# Shaping a nanobody interface against GrdX

## The target and its site

The target was the GrdX protein from Aerococcaceae, of which the sequence used may represent a single domain.

Target sequence: MEYLIVSNNAFVKAKYQSLQFVEGDFYQVLIVARDRIHRGWRLVSHPLPASIRMMYSPIRSIILAKEPHSSATLLIEQSIDSYLRTMGQRQPDYRNLADYQTIDFELLQACIADLTTNIE

Starting nanobody sequence: QVQLVESGGGLVQAGGSLRLSCAASGFTRRIYVMAWFRRAPGKEREFVAAIFSASGLTYYTDSVKGRFTISRDHAKNTVSLQMNSLRPEDTAVYYCARATNPYGWRRPDGYDYWGQGTRVTVSA

Predicted complex (target, then binder):
């Protein structure tokens, strides 16, 4: 399975070769991920965090898998809409950037470990 | 049935060293944060150090940077705190803590499980 990480996290950039690094914030990561999904990728990880606290993070990492015949865009489009409803009138929390980078990297590492350990 | 057990506390002169250990048992999740907190007499628990299970990243409160080292042994399911160049202000009860959710890892209320604590006394 071919994977691609779409991320604006410098900790992730420092570690992974299969990376599309994004200049910008969380919203721009969502847009780049959406564009990749339209070009034959599917979501492996949910585009939005499970925690409302992390919605304020300027940092996001998303894992995609190569899926040339996929046309499933509903989840990423709903996620973008949800992000804009939640954060459209708010500012990302840049005061805690390093903590957000740490948490994002931890969750990404955990997801990647699950993919490689639980190969079914 | 889940348990955290600290050991390694004691009395030491300023400038000395101690190594604290925290044995974890009954836990099955491999994604967690382990941390050390301390409580000096008359004060609230304060963050000392943390280690993240998946990334291996470590963090320290400013007053212990360069003197304390947190480490983890996956095989033994233990977390250790090597404390060097100890000072009287390091005197406290040291607690091992574990969170399954990485959010709020700098604060005590972000942790789900706690050990009973081990006393460290640093004499002048």
């Amino acid at each position: 399975m071919e994977y691609l990480i779409v991320s604006n996290n410098a900790f992730v950039k420092a570690k992974y070769q299969s990376l599309q690094f994004v200049e910008g914030d969380f919203y721009q990561v969502l847009i780049v991920a959406r564009d990749r999904i339209h070009r034959g990728w599917r979501l492996v990880s949910h585009p939005l965090p499970a925690s409302i606290r992390m919605m304020y993070s300027p940092i996001r990492s998303i894992i995609l898998a190569k899926e040339p015949h996929s046309s499933a865009t509903l989840l990423i489009e709903q996620s973008i809409d949800s992000y804009l409803r939640t954060m459209g009138q708010r500012q990302p929390d840049y005061r805690n950037l390093a903590d957000y980078q740490t948490i994002d990297f931890e969750l990404l590492q955990a997801c990647i470990a699950d993919l490689t350990t639980n190969i079914e | 049935q889940v348990q955290l057990v600290e050991s390694g506390g004691g009395l030491v002169q300023a400038g000395g060293s101690l190594r604290l250990s925290c044995a974890a048992s009954g836990f099955t999740r491999r994604i967690y944060v382990m941390a050390w907190f301390r409580r000096a007499p008359g004060k609230e628990r304060e963050f000392v150090a943390a280690i993240f299970s998946a990334s291996g990243l470590t963090y320290y409160t400013d007053s212990v940077k360069g003197r304390f080292t947190i480490s983890r042994d996956h095989a033994k399911n233990t977390v250790s705190l090597q404390m060097n160049s100890l000072r009287p202000e390091d005197t406290a009860v040291y607690y091992c803590a574990r969170a399954t959710n990485p959010y709020g890892w700098r604060r005590p209320d972000g942790y789900d499980y706690w050990g009973q604590g081990t006393r460290v006394t640093v004499s002048a």

The site on GrdX was largely helical. Its main stretch ran from Ala98 to Asp114, where the acidic Asp99, Glu106 and Asp114 lay among Thr102, Ile103, Phe105, Leu107 and Ala110. The target's Phe11 and a patch formed by its Ser51, Arg53 and Met54 completed the surface.

Every structure and binding outcome described here came from computational prediction, and none was measured. At each step a script made one or two replacements in the template, meaning the best design so far. Residues are numbered sequentially along each chain, not by an antibody scheme.

## CDR2 and CDR3 along the helix

The first step combined Tyr59Asn in CDR2 with Arg106Gly in CDR3. The tyrosine had rested against the target's Thr102 and hydrogen-bonded to it, while the arginine had formed a salt bridge with the target's Asp99. The variant was predicted to bind far more weakly and could not be placed reliably on GrdX. Losing two polar anchors together was a plausible cause, although their shares could not be separated.

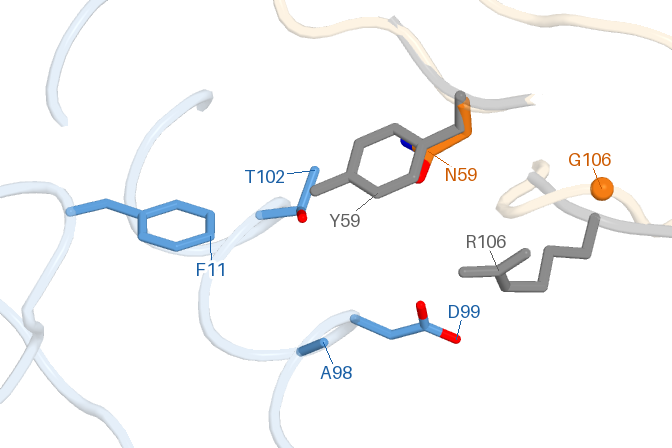
Tyr59Asn and Arg106Gly are laid onto the template's pose near target Asp99 and Thr102, with old side chains gray, new ones orange and target residues blue. Throughout, dashed lines are the polar contacts of just the one model drawn; only those that persist from model to model count as bonds in the text.

Phe52Tyr and Ser55Asp both fell in CDR2. The phenylalanine had lain over the target's Thr102 and Glu106, and the serine had touched target Phe105 while making backbone and side-chain hydrogen bonds to that same glutamate. This pair was far inferior by the score and gave no dependable binding geometry. An aspartate next to the glutamate would probably be repelled, though the added ring hydroxyl may also have interfered.

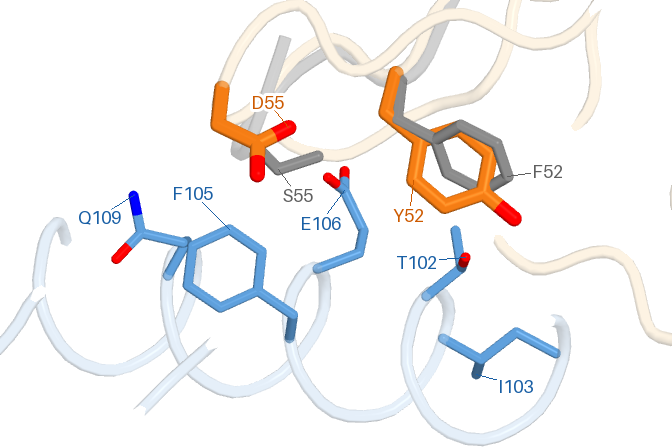
Ser55Asp and Phe52Tyr are overlaid on the template's pose beside target Thr102, Phe105 and Glu106.

Phe52Ala, made alone, removed the ring that had covered the target's Thr102 and Glu106. It was expected to hurt greatly, and the arrangement of the complex became uncertain. The ring therefore seemed to supply packing that a methyl group could not.

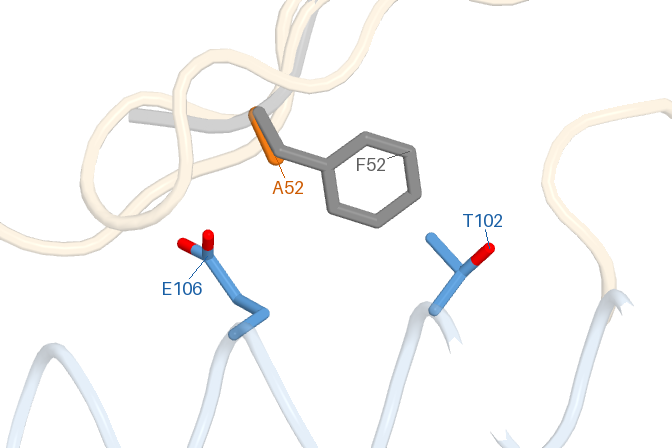
Phe52Ala is shown on the template's pose with target Thr102 and Glu106.

The next step joined Leu57Arg in CDR2 to Tyr103Phe in CDR3. The leucine had contacted the target's Phe11, Thr102 and Phe105, and the tyrosine its Ser51, Met54 and Ile103. Predicted binding was much weaker, with no trustworthy placement. A charge introduced into a nonpolar patch was the likelier culprit, but this step alone could not clear the phenylalanine.

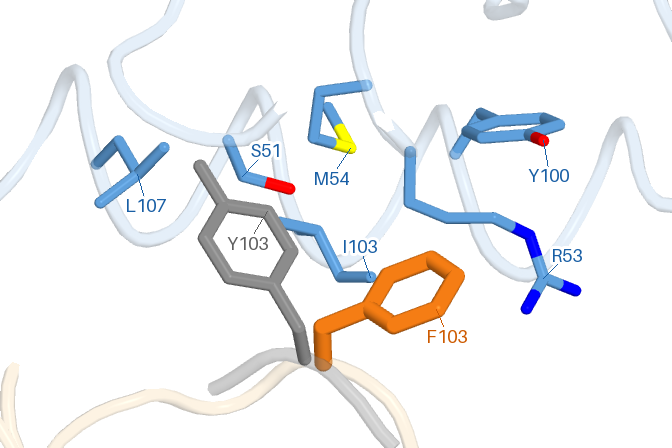
Tyr103Phe is shown among target Ser51, Arg53, Met54 and Ile103.

## The surroundings of target Glu106 and Leu107

Tyr32Phe took the hydroxyl from a CDR1 residue that had only grazed the target's Glu106. The variant was predicted to bind more tightly and became the template. Its phenylalanine packed against both Glu106 and Leu107 of GrdX, suggesting that a wholly nonpolar ring settled more readily onto the helix. The gain came even though binder Ile31 lost contact with target Ala110 and binder Ser53 lost its side-chain hydrogen bond to target Glu106.

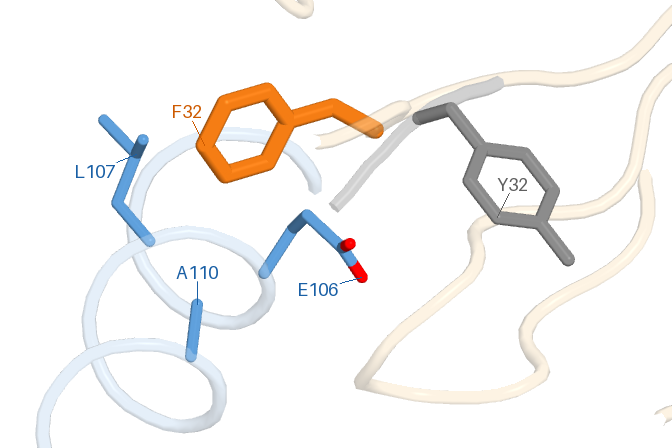
Tyr32Phe appears beside target Glu106, Leu107 and Ala110.

In CDR3, Pro102Trp was paired with Gly104Asp. The proline had sat against the target's Ile103 and Leu107, whereas the glycine had no lasting contact. By the score, the result was far inferior. The tryptophan kept the proline's partners and reached target Glu106, which binder Phe32 no longer packed against, and the aspartate formed a salt bridge with target Arg53. These largely favorable contacts did not explain the decline; the loop may have depended on the distinctive backbone preferences of proline or glycine.

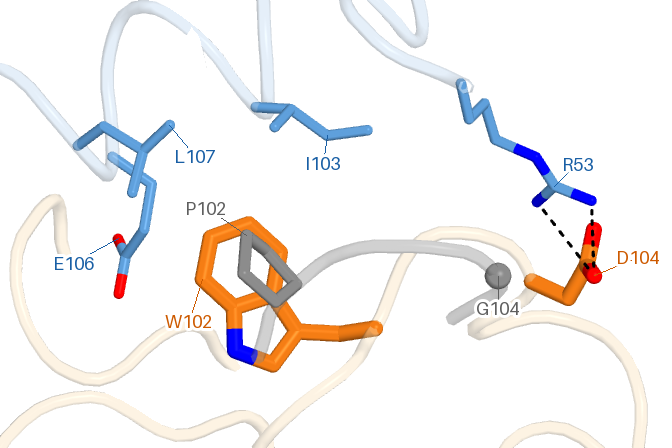
Pro102Trp and Gly104Asp are drawn with target Arg53, Ile103, Glu106 and Leu107.

Met34Thr changed a CDR1 residue without a steady hold on GrdX, and the accompanying Leu57Ser changed one that lay against the target's Phe11 and Phe105. Together they were expected to hurt. The threonine made no stable contact, and the serine merely brushed target Phe105 and Glu106. That glutamate also lost its packing with binder Phe32 and its backbone hydrogen bonds with binder Ser53 and Ala54. Removing the leucine may have loosened CDR2, although an internal effect of the threonine remained possible.

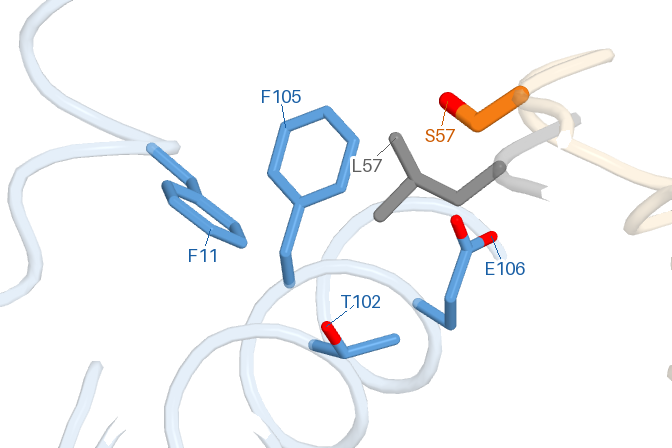
Leu57Ser is shown near target Phe11, Phe105 and Glu106.

Ser55Thr added one methyl group to the serine that touched target Phe105 and hydrogen-bonded to target Glu106. The variant was predicted to bind far more weakly, and no convincing complex emerged. Since threonine retains a hydroxyl, its branched shape probably fitted poorly in this closely engaged turn.

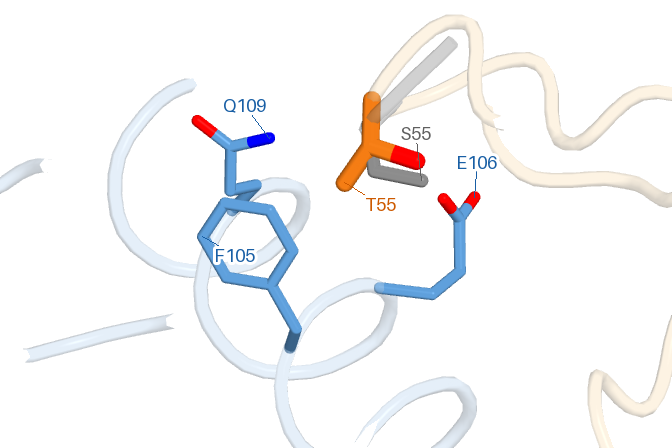
Ser55Thr is superimposed on the template's pose next to target Phe105, Glu106 and Gln109.

Phe32Leu and Thr100Ser followed. The ring had leaned on the target's Glu106 and Leu107, while the CDR3 threonine had no persistent partner on GrdX. The combination proved far inferior by the score and left the nanobody's position unresolved. Either the loss of the flat ring or altered support for CDR3 could have been responsible.

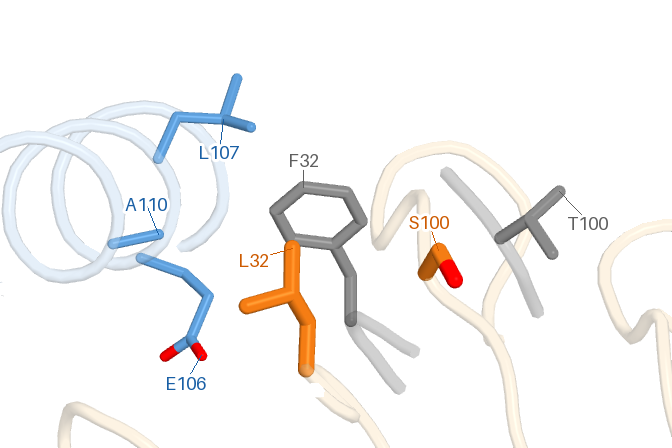
Phe32Leu and Thr100Ser appear with target Glu106, Leu107 and Ala110.

Phe32Leu, removing the same ring, was then combined with Trp105Phe, at a CDR3 residue that had contacted the target's Asp99 and Ile103. Much weaker binding was predicted. The leucine retained only target Leu107, and the new phenylalanine met target Asp99, Thr102 and Ile103. Binder Pro102 lost its packing on the helix, as did binder Tyr103. The poor showing of both leucine variants suggested that binder position 32 preferred a ring, though neither isolated the replacement.

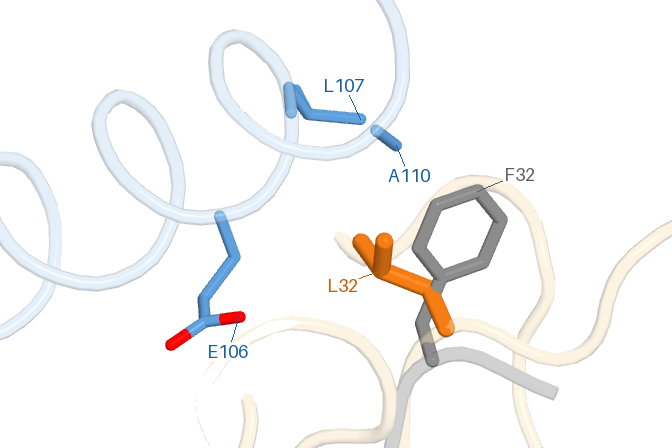
Phe32Leu is drawn against target Glu106, Leu107 and Ala110.

## CDR3 and the patch around target Met54

Tyr103Asn was introduced together with Ser55Thr. The tyrosine had spanned the target's Ser51, Met54 and Ile103, and the serine had engaged its Phe105 and Glu106. The pair was expected to hurt severely, and no reliable pose was found. Because Ser55Thr had been similarly damaging alone, little could be inferred about the asparagine.

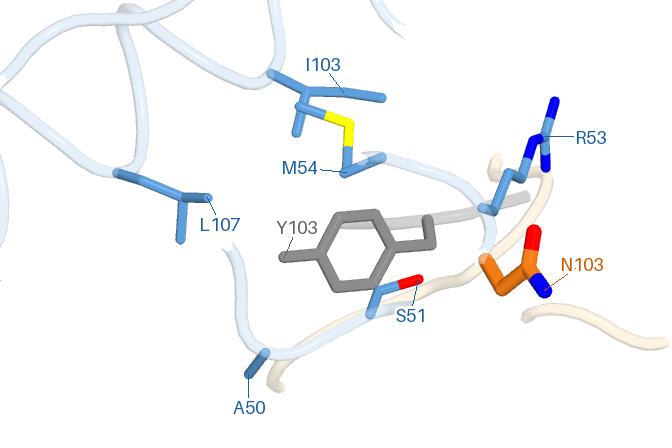
Tyr103Asn is laid onto the template's pose among target Ser51, Arg53, Met54 and Ile103.

Tyr103Thr shortened the same side chain, alongside Arg30His in CDR1, where the arginine had touched target Ala110 and formed a salt bridge with target Asp114. This design was inferior by the score. The threonine reached only target Met54, the histidine scarcely met target Ala110, and binder Ser53 lost its backbone hydrogen bond to target Glu106. Both the missing salt bridge and the reduced packing may have contributed.

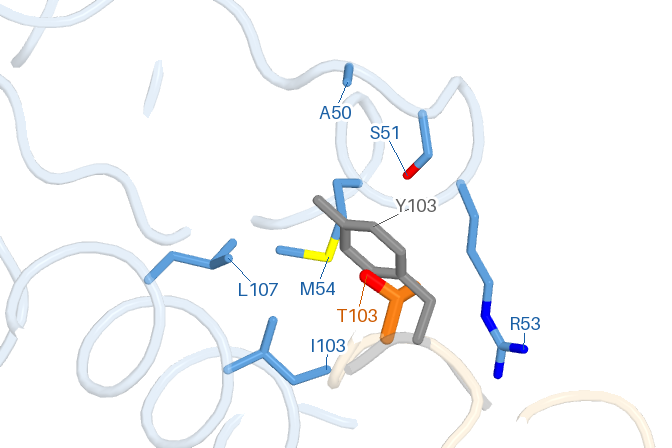
Tyr103Thr is shown with target Ser51, Arg53, Met54 and Ile103.

Leu57Ile was next coupled with Tyr103Phe. The leucine had rested on the target's Phe11 and Phe105, and the tyrosine on its Ser51, Met54 and Ile103. The variant was superior by the score, so both replacements joined Phe32 in the template. Each kept its predecessor's partners, the isoleucine adding target Thr102 and the phenylalanine target Arg53. Broader packing at either position could account for the gain. The result also pointed toward the arginine as the liability in the earlier pairing of Leu57Arg with Tyr103Phe.

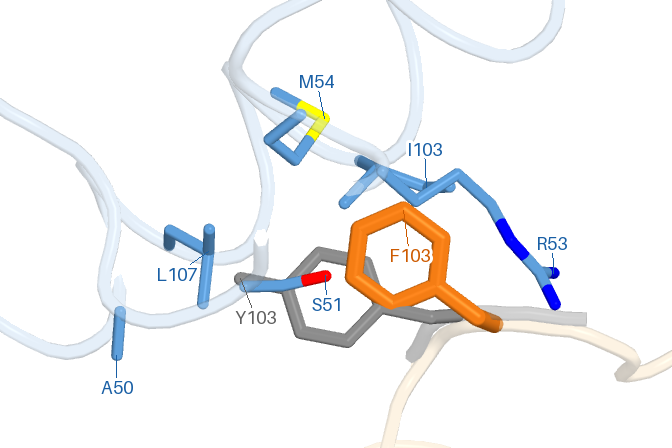
Tyr103Phe is seen beside target Ser51, Arg53, Met54 and Ile103.

Phe103Met substituted a flexible chain for the ring that now touched the target's Ser51, Arg53, Met54 and Ile103. It was predicted to bind more weakly. Methionine kept the other contacts but lost target Ser51, hinting that hydrophobic character alone did not satisfy this patch.

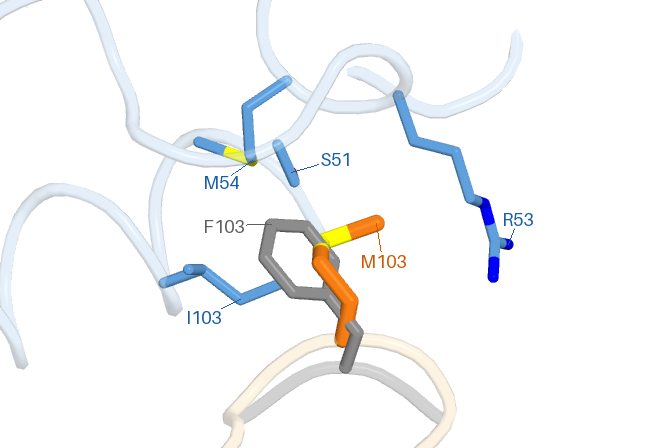
Phe103Met is drawn among target Ser51, Arg53, Met54 and Ile103.

Phe103Glu exchanged that same ring for an acid, while Arg107Glu reversed the charge of a CDR3 residue with no regular target contact. The pair was expected to help and was carried into the template. Binder Glu103 hydrogen-bonded to target Ser51, made a backbone hydrogen bond with target Arg53 and still packed against target Met54, whereas binder Glu107 remained unengaged. Elsewhere, binder Phe32 gained target Ala110 and binder Trp105 gained target Asp99, while binder Ile57 left target Phe105 and binder Ser53 lost its backbone bond to target Glu106. The carboxylate seemed to suit polar groups that a phenyl ring could only cover, although the charge reversal might have shared in the benefit.

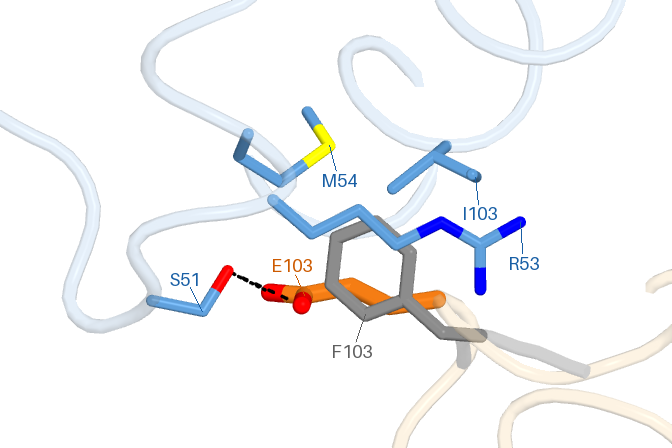
Phe103Glu appears with target Ser51, Arg53, Met54 and Ile103.

## CDR3 beside target Asp99

Trp105Phe, this time alone, reduced the ring system that lay against the target's Asp99. Predicted binding was essentially unchanged, and the template was retained. The phenylalanine contacted target Asp99 and Ile103, and binder Tyr59 gained a hydrogen bond to that aspartate. In this background either aromatic residue appeared adequate.

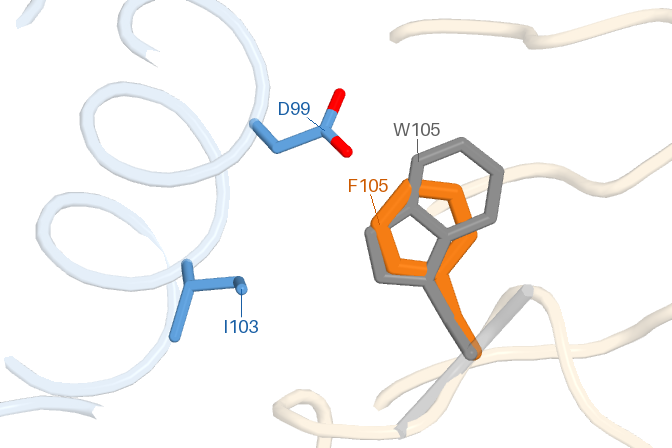
Trp105Phe is shown next to target Asp99 and Ile103.

## The interface as a whole

The best design carried Tyr32Phe, Leu57Ile, Tyr103Glu and Arg107Glu. It was far superior to the starting nanobody by the score, and its interface was modelled with confidence.

Final nanobody sequence: QVQLVESGGGLVQAGGSLRLSCAASGFTRRIFVMAWFRRAPGKEREFVAAIFSASGITYYTDSVKGRFTISRDHAKNTVSLQMNSLRPEDTAVYYCARATNPEGWREPDGYDYWGQGTRVTVSA

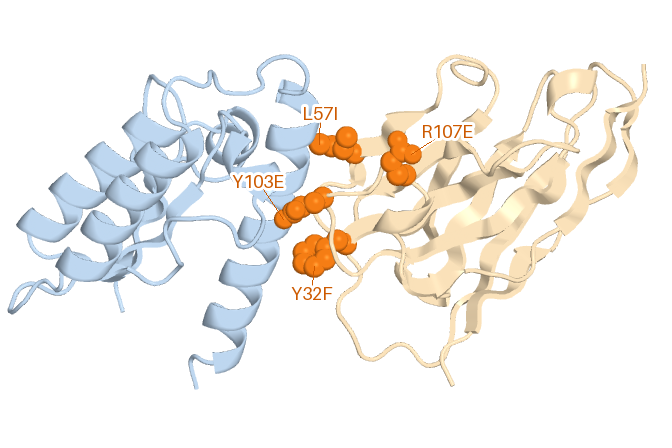
The final complex is shown with GrdX pale blue, the nanobody pale orange and the side chains that differ from the start as orange spheres.

The predictions favored a binder that surrounded the target's Glu106, with hydrogen bonds from binder Ala54 and Ser55 and phenyl rings at binder positions 32 and 52. Along the helix, the best design retained Arg30 and Arg106 opposite target Asp114 and Asp99, Tyr59 against target Thr102, and Pro102 over target Ile103 and Leu107, although these binder residues were only ever changed in paired replacements. Binder position 57 was best served by a branched nonpolar side chain near target Phe11, and position 105 by tryptophan or phenylalanine. At binder position 103, the favored designs reached target Ser51, Arg53 and Met54 together, through phenylalanine or, in the best case, a hydrogen-bonding glutamate.

The clearest things to avoid in the binder, each tested alone, were alanine at 52, threonine at 55 and, less severely, methionine at 103. Paired replacements also argued against an acid at 55, arginine or serine at 57, leucine at 32, loss of either salt-bridging arginine, and changing Pro102 and Gly104 together, even when doing so added contacts.